# Substitutions in a nanobody against a VOC domain-containing protein

The target is a VOC domain-containing protein, or possibly one domain of it. Its binding site combines β-strands with loops.

Target sequence: MFAPKGSFSSFSVDDVARAREFYGQTLGLAVSDGAMGTLELSMPEGHRIFVYPKDNHEPATFTVLNLVVDDVEAAVDELNAAGVQTKIYDDPNLPTDEKGIARGMGPDIAWFKDPAGNVISVINPGSAAP

Starting nanobody: EVQLVESGGGLVQPGGSLTLSCAASGFTFSNYSMAWYRQAPGKKRELVAGIFTDGRTKYMDSVKGRFTISRDNAKNSVYLQMNSLRAEDTAVYYCARPPKYYSLPGGTEYSWGQGTLVTVSS

A model of the two together, with the target as the first chain:
């Protein structure tokens, strides 16, 4: 029987030092050095994310990390104050407000990019629930 | 191919009523929430009303009590009953199928109709 004992997530960047500064200092997440030049992000609920260097890093076109928050507008205001642009889409087929927040039938959500071009979201999953 | 076709728009006097209809095809209609959005000239597209798969509804504040969204899963259709219309309700109204998965960026996961114009004028 397939029975894993745990899990972790990972994604690549092109410059681990810039990623450490971004995730640790700019975002204020719990960051530590991992094995073999990786960066570990530690989430409050114990989820672990490993960020690793990749010489030919190409960012995905989809969200690689969703950061759960209670209030997306407050989180977006904090991100913008830290110099992180959250208005990254100007597509009439994806209605977002001037801060880049999408509000609708799904959860409130906004997106930003790390220095390597990876797409990250801040999302309140409870805001969609009826 | 997902298709959403709106109808029922037109010119109406303030205080009047209109019913918008949206015929849907190309997907399992009952598995998706559906919504009406609107866009006035020079403004961003905004949610007007939504209806979840379980029938619960959601409305923007300015239309609560005046507009009613409903769906008929047997006819693959969603409706917007608009009563007590005001000049500020003038807009192109779009039927939308919002994405199922909230972590996907970009507009490619929304499906949109081409819109139906509602003009509220004396």
């Amino acid at each position: 029987m397939f029975a894993p004992k745990g899990s972790f997530s990972s994604f690549s960047v092109d410059d681990v030092a810039r990623a450490r500064e971004f995730y640790g200092q700019t975002l204020g997440l719990a960051v530590s050095d991992g094995a073999m030049g990786t960066l570990e992000l530690s989430m409050p609920e114990g989820h672990r994310i490993f960020v690793y260097p990749k010489d030919n890093h190409e960012p995905a076109t989809f969200t690689v990390l969703n950061l759960v928050v209670d209030d997306v507008e407050a989180a977006v205001d904090e991100l913008n104050a830290a110099g992180v642009q959250t208005k990254i889409y100007d597509d009439p087929n994806l209605p977002t407000d001037e801060k880049g927040i999408a509000r609708g039938m799904g959860p409130d959500i906004a997106w930003f990019k790390d220095p390597a071009g990876n797409v990250i979201s801040v999302i309140n999953p409870g805001s969609a629930a009826p | 191919e997902v298709q959403l076709v709106e109808s029922g728009g037109g010119l109406v006097q303030p205080g009047g009523s209109l019913t918008l209809s949206c015929a849907a095809s190309g997907f399992t209609f009952s598995n998706y929430s559906m919504a009406w959005y609107r866009q006035a000239p020079g403004k961003k597209r905004e949610l007007v009303a939504g209806i979840f798969t379980d029938g619960r509804t959601k409305y923007m504040d300015s239309v609560k009590g005046r507009f009613t969204i409903s769906r008929d899963n047997a006819k693959n259709s969603v409706y917007l009953q608009m009563n007590s219309l005001r000049a500020e309700d003038t807009a192109v109204y779009y039927c939308a199928r919002p994405p199922k998965y909230y972590s996907l960026p970009g507009g490619t996961e929304y499906s949109w109709g081409q819109g139906t114009l509602v003009t509220v004028s004396s």

Numbering runs sequentially along each chain, without an antibody scheme. Initially, binder Ala35, Leu47, Phe52 and Pro98 surround Met105 in a target loop, while CDR3 reaches target Thr63, Tyr89 and Trp111. Every structure and change in binding here is computed, not measured.

## p.Gly50Met

Problem: Does p.Gly50Met improve binding, or is it a liability?

Solution: It is a large predicted liability. In CDR2, Gly50 only grazes target Met105. With methionine, the nanobody cannot be placed reliably, perhaps because glycine, having no side chain, leaves room the target needs.

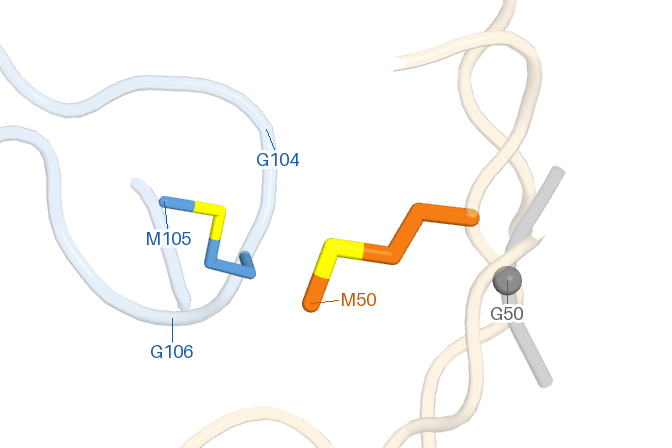
Substitution p.Gly50Met near target Gly104, Met105 and Gly106, with the old residue gray, the new orange and the target blue. The close-ups each come from a single predicted structure, whose polar contacts are dashed; the description keeps to bonds found in a majority of the models.

## p.Ala35Leu

Problem: Is it correct that p.Ala35Leu outperforms the best design so far?

Solution: No, it is predicted to underperform badly. Ala35 in CDR1 rests against target Met105. The mutant has no dependable pose; leucine's larger, branched side chain may crowd that methionine.

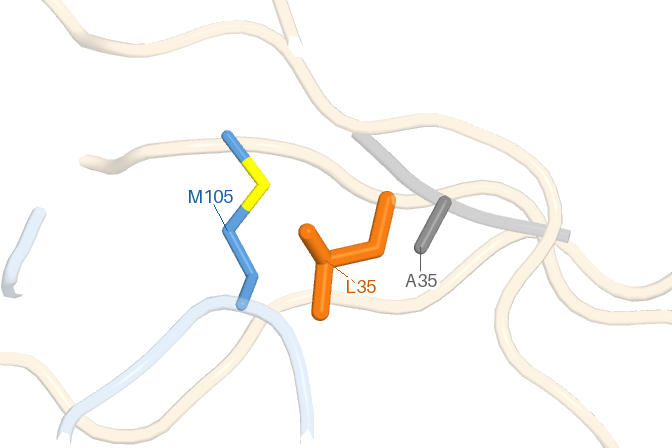
Substitution p.Ala35Leu beside target Met105.

## p.Phe52Leu

Problem: How does p.Phe52Leu affect complex formation?

Solution: Complex formation is predicted to be disfavoured. Phe52 in CDR2 lies against target Met105 and Pro130. The mutant's placement is uncertain, but a flat aromatic face plausibly suits methionine and proline better than leucine does.

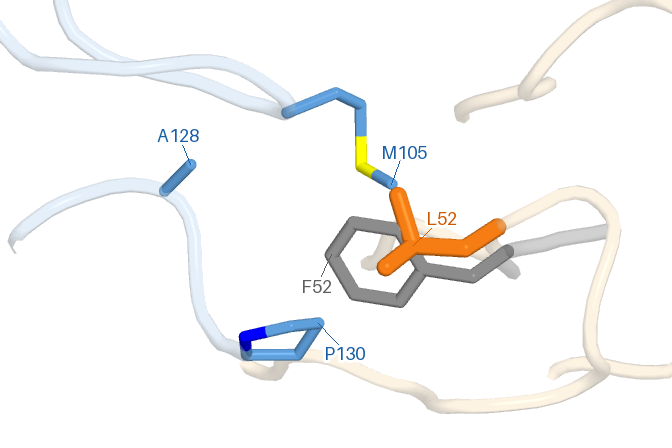
Substitution p.Phe52Leu with target Met105, Ala128 and Pro130.

## p.Gly50Trp

Problem: Does p.Gly50Trp help binding or hinder it?

Solution: It greatly hinders predicted binding. The largest side chain replaces the CDR2 glycine that skims target Met105, and no trustworthy pose emerges. Aromatic rings often pair well with methionine, but probably lack room here.

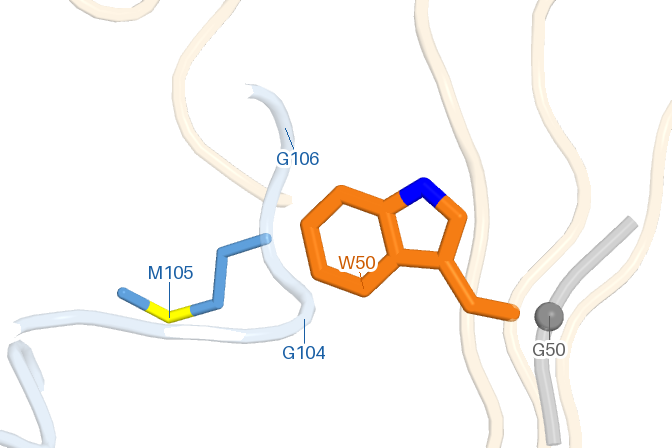
Substitution p.Gly50Trp near target Gly104, Met105 and Gly106.

## p.Gly50Ile + p.Pro105Ala + p.Gly107Phe

Problem: Does p.Gly50Ile + p.Pro105Ala + p.Gly107Phe outperform the best design so far?

Solution: No, its predicted binding is far worse. Beforehand, Gly50 borders target Met105; in CDR3, Pro105 leans on target Tyr89 and Trp111, and Gly107 brushes target Asp91, Asn93 and Leu94. The mutant's contacts are unresolved. Bulk at position 50 is a suspect, but the three effects cannot be separated.

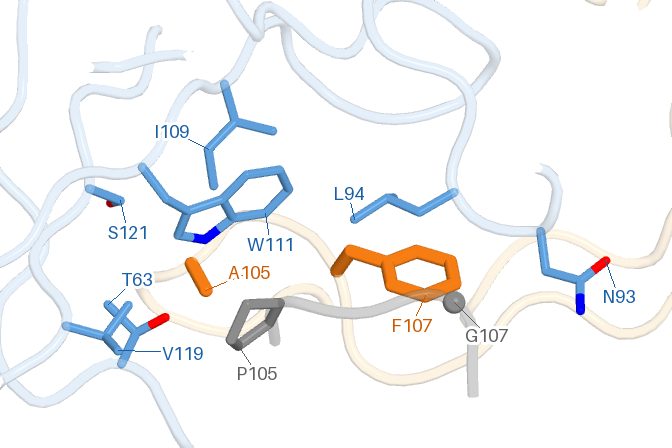
Substitutions p.Pro105Ala + p.Gly107Phe, laid onto the earlier design's pose, near target Asn93, Leu94, Trp111 and Val119.

## p.Ile51Val

Problem: What does p.Ile51Val do to complex formation?

Solution: It is predicted to leave it about the same, and is not kept. Both residues at this CDR2 position scarcely reach target Met105, so losing a methyl group probably matters little.

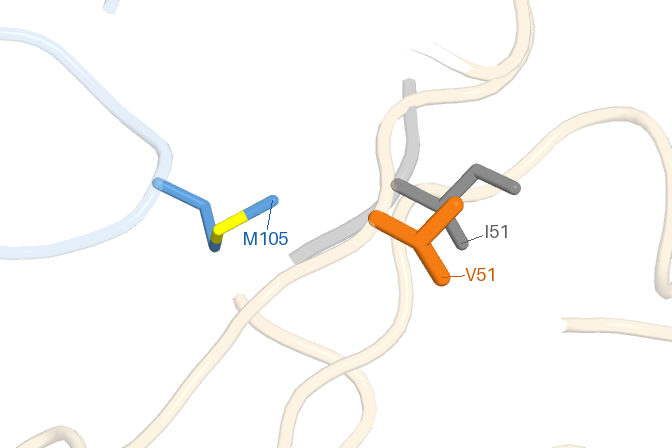
Substitution p.Ile51Val with target Met105.

## p.Gly50Tyr + p.Arg56Leu + p.Pro105Tyr

Problem: Is p.Gly50Tyr + p.Arg56Leu + p.Pro105Tyr an improvement or a liability?

Solution: It is a severe predicted liability. Originally, Gly50 lies near target Met105, Arg56 in CDR2 meets target Pro130, and Pro105 meets target Tyr89 and Trp111. The mutant cannot be positioned with confidence. Crowding at position 50 would again fit, though any of the three may contribute.

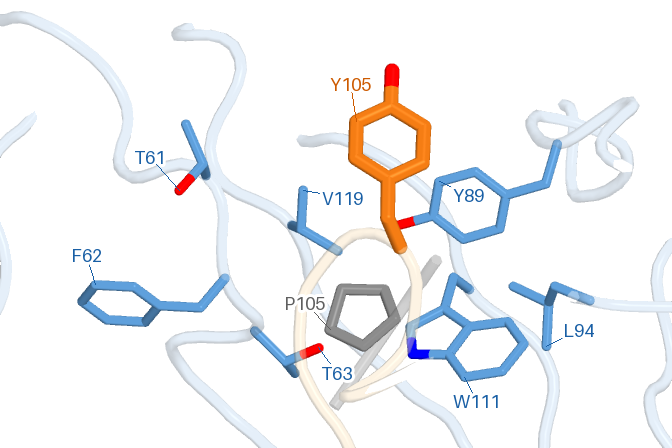
Substitution p.Pro105Tyr among target Phe62, Tyr89, Trp111 and Val119.

## p.Arg56Tyr

Problem: Is it correct that p.Arg56Tyr beats the best design so far?

Solution: No, it is predicted to underperform. Arg56 rests on target Pro130, whereas the mutant has no reliable pose. A rigid ring may fit the target's chain end less readily than flexible arginine.

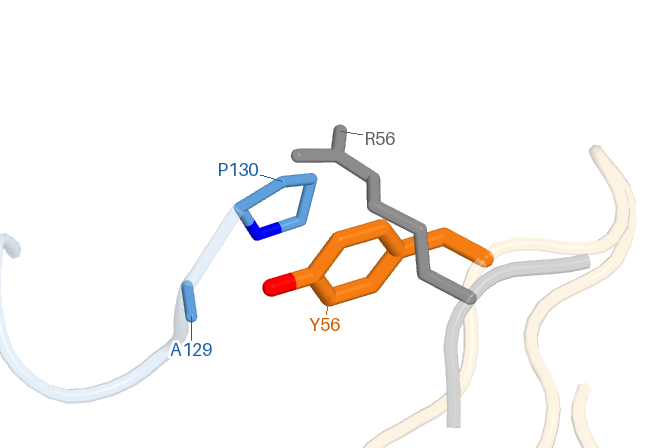
Substitution p.Arg56Tyr beside target Ala129 and Pro130.

## p.Gly50Phe

Problem: What do you predict for complex formation with p.Gly50Phe?

Solution: It is predicted to be strongly disfavoured. Glycine's glancing contact with target Met105 gives way to an uncertain pose. Methionine, tryptophan and phenylalanine all behave alike here, which suggests a lack of space.

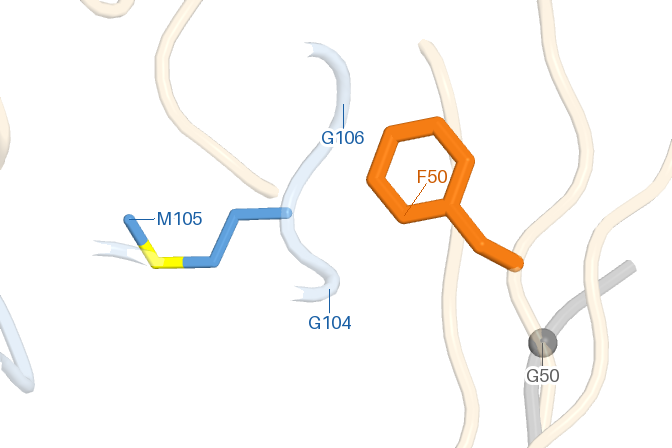
Substitution p.Gly50Phe near target Gly104, Met105 and Gly106.

## p.Tyr110Phe

Problem: Does p.Tyr110Phe improve binding or impair it?

Solution: Neither; it is predicted to be roughly neutral, so the starting design stays. Tyr110 in CDR3 grazes target Asn93 and Leu94. Phenylalanine, lacking the hydroxyl, settles against target Pro95 without evident benefit.

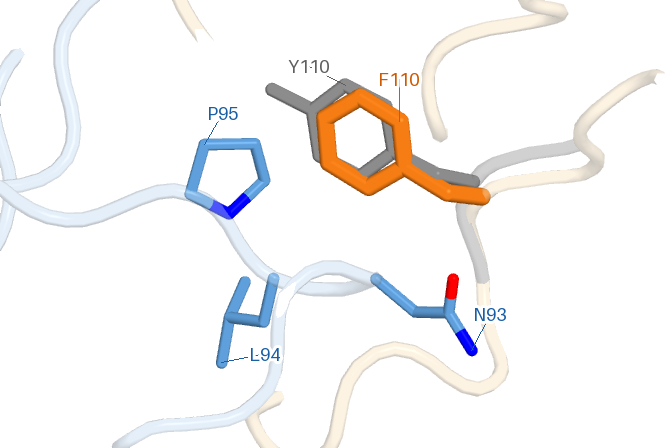
Substitution p.Tyr110Phe with target Asn93, Leu94 and Pro95.

## p.Ser103Thr

Problem: Does p.Ser103Thr outperform the best design so far?

Solution: Yes, it is predicted to bind better and is carried forward. In CDR3, Ser103 makes a backbone hydrogen bond to target Thr63. Threonine keeps it, adds another to target Trp111, and nestles against target Asn66 and Ile109.

Its extra methyl group may fill space over the strands, while its branching may steady the loop. Nearby, binder Tyr102 gains contact with target Met105, and binder Pro105 with target Val119.

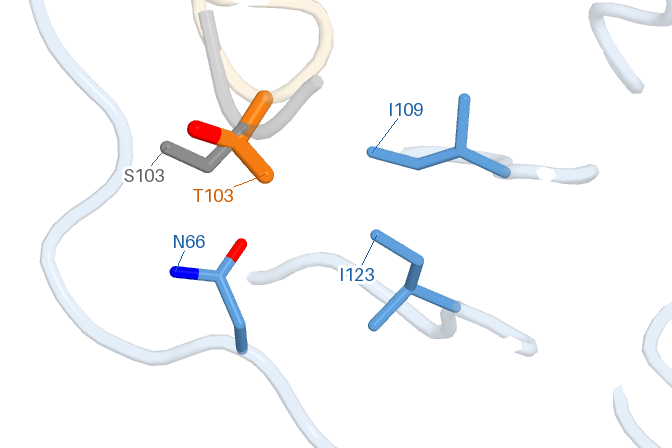
Substitution p.Ser103Thr with target Asn66, Ile109 and Ile123.

## p.Ser33Asp + p.Tyr101Ser + p.Tyr110Trp

Problem: How does p.Ser33Asp + p.Tyr101Ser + p.Tyr110Trp affect complex formation?

Solution: Complex formation is predicted to be favoured, and all three are kept. In CDR1, Asp33 presses against target Met105, which serine only skims. In CDR3, neither residue at 101 holds a lasting target contact. Tyr110, by now against target Pro95, becomes a tryptophan that just brushes target Asn93 and Leu94. Binder Gly107 also gains a backbone hydrogen bond to target Asp91. No single substitution can take the credit.

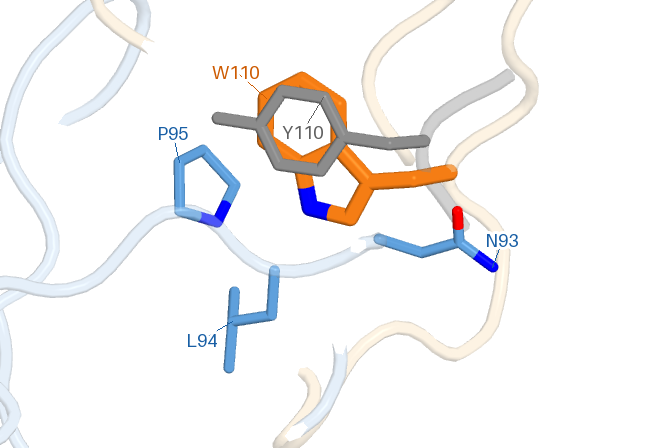
Substitution p.Tyr110Trp with target Asn93, Leu94 and Pro95.

## p.Pro105Met

Problem: Does p.Pro105Met improve binding, or is it a liability?

Solution: It is a predicted liability. Binder Pro105 sits among target Phe62, Tyr89, Trp111 and Val119. Methionine keeps the others but trades Trp111 for target Thr61. Proline's ring may match this aromatic patch better while also stiffening CDR3.

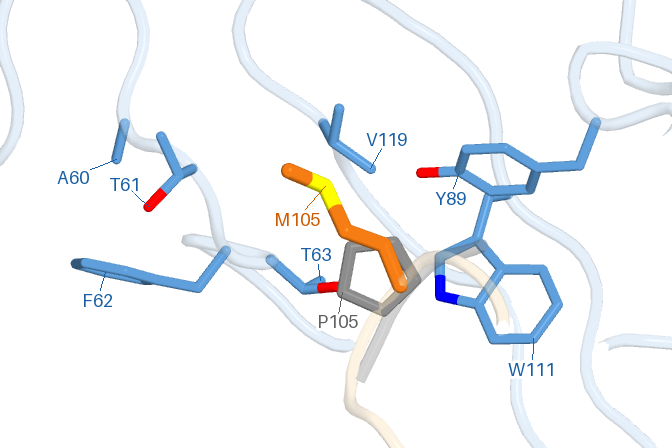
Substitution p.Pro105Met among target Thr61, Phe62, Tyr89, Trp111 and Val119.

## p.Asp33Leu

Problem: Is it correct that p.Asp33Leu outperforms the best design so far?

Solution: No, its predicted binding is worse. Both residues touch target Met105, but with leucine, binder Ala35 and Pro98 lose contact with it, although binder Trp110 gains target Pro95. Leucine, despite being hydrophobic, may disturb the fit around the methionine.

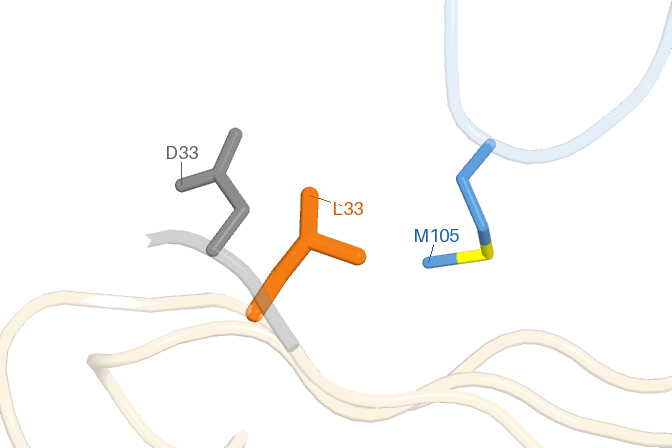
Substitution p.Asp33Leu beside target Met105.

## p.Leu104Ala

Problem: What does p.Leu104Ala do to complex formation?

Solution: It is predicted to favour it, and is carried forward. Leu104 in CDR3 lightly touches target Thr63 and Trp111; alanine grazes only Trp111. These contacts do not explain the gain, though shedding bulk might help the loop settle.

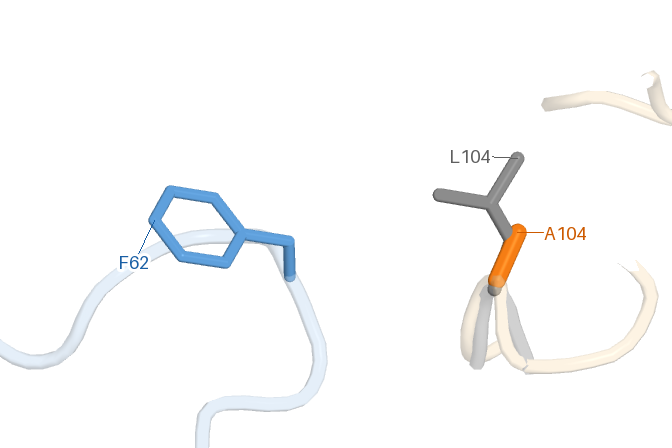
Substitution p.Leu104Ala with target Phe62.

## p.Asn31Ser + p.Phe52Tyr + p.Ala104Pro

Problem: Does p.Asn31Ser + p.Phe52Tyr + p.Ala104Pro help binding or hinder it?

Solution: It greatly hinders predicted binding. Position 31 in CDR1 has no stable target contact either way. Tyr52 keeps phenylalanine's contact with target Met105, hydrogen-bonds to its backbone and reaches target Pro130. Pro104 brushes target Thr63 as well as Trp111.

Elsewhere, binder Tyr37 and Lys58 lose their hydrogen bonds to the Met105 backbone, and Tyr37 replaces binder Arg45 against target Pro95. These framework losses may outweigh the gains, but the responsible substitution is not isolated.

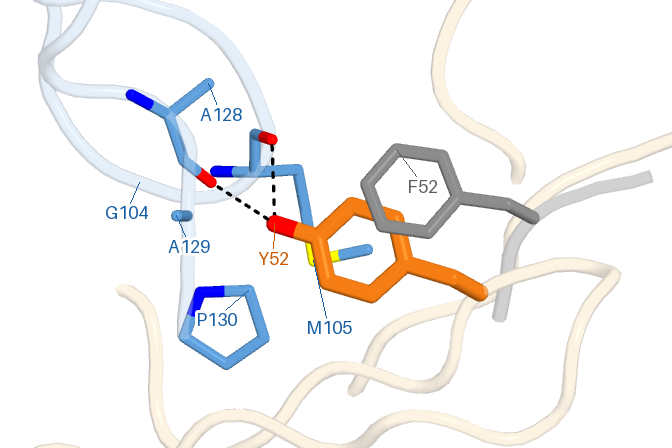
Substitution p.Phe52Tyr with target Gly104, Met105 and Pro130.

## What this target wants from a binder

The best design overall is p.Ser33Asp + p.Tyr101Ser + p.Ser103Thr + p.Leu104Ala + p.Tyr110Trp. Its interface is confidently modelled, and its predicted binding is far better than the starting nanobody's.

Final sequence: EVQLVESGGGLVQPGGSLTLSCAASGFTFSNYDMAWYRQAPGKKRELVAGIFTDGRTKYMDSVKGRFTISRDNAKNSVYLQMNSLRAEDTAVYYCARPPKSYTAPGGTEWSWGQGTLVTVSS

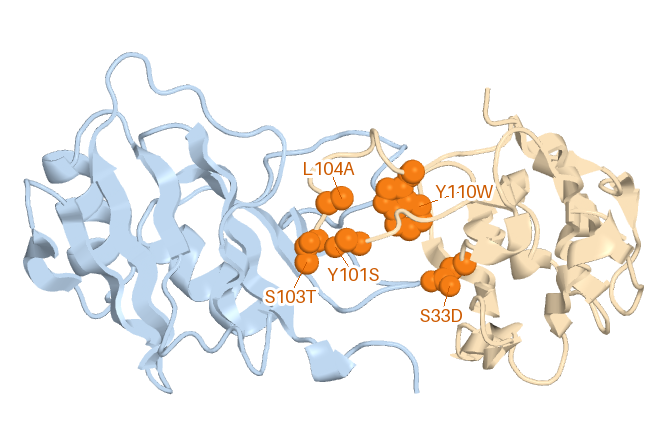
The final complex, with the target pale blue, the binder pale orange and side chains that differ from the start as orange spheres.

The predictions favour a close-fitting cradle for target Met105: small binder residues at 35 and 50, phenylalanine at 52 and aspartate rather than leucine at 33, alongside Leu47, Pro98 and Tyr102. Framework hydrogen-bond donors engage the target backbone, with Tyr37 reaching Met105, Lys58 reaching Gly104 and Met105, Arg45 reaching Pro92, and Trp112 reaching Asn93.

In CDR3, they favour threonine at 103 against target Asn66 and Ile109, small alanine at 104, and compact proline at 105 against target Phe62, Tyr89 and Val119. Binder position 110 accepts each aromatic residue tried.

They disfavour bulk at binder positions 35 and 50, leucine at 52, tyrosine at 56 and methionine at 105. They also caution against gaining contacts at the expense of those already surrounding target Met105.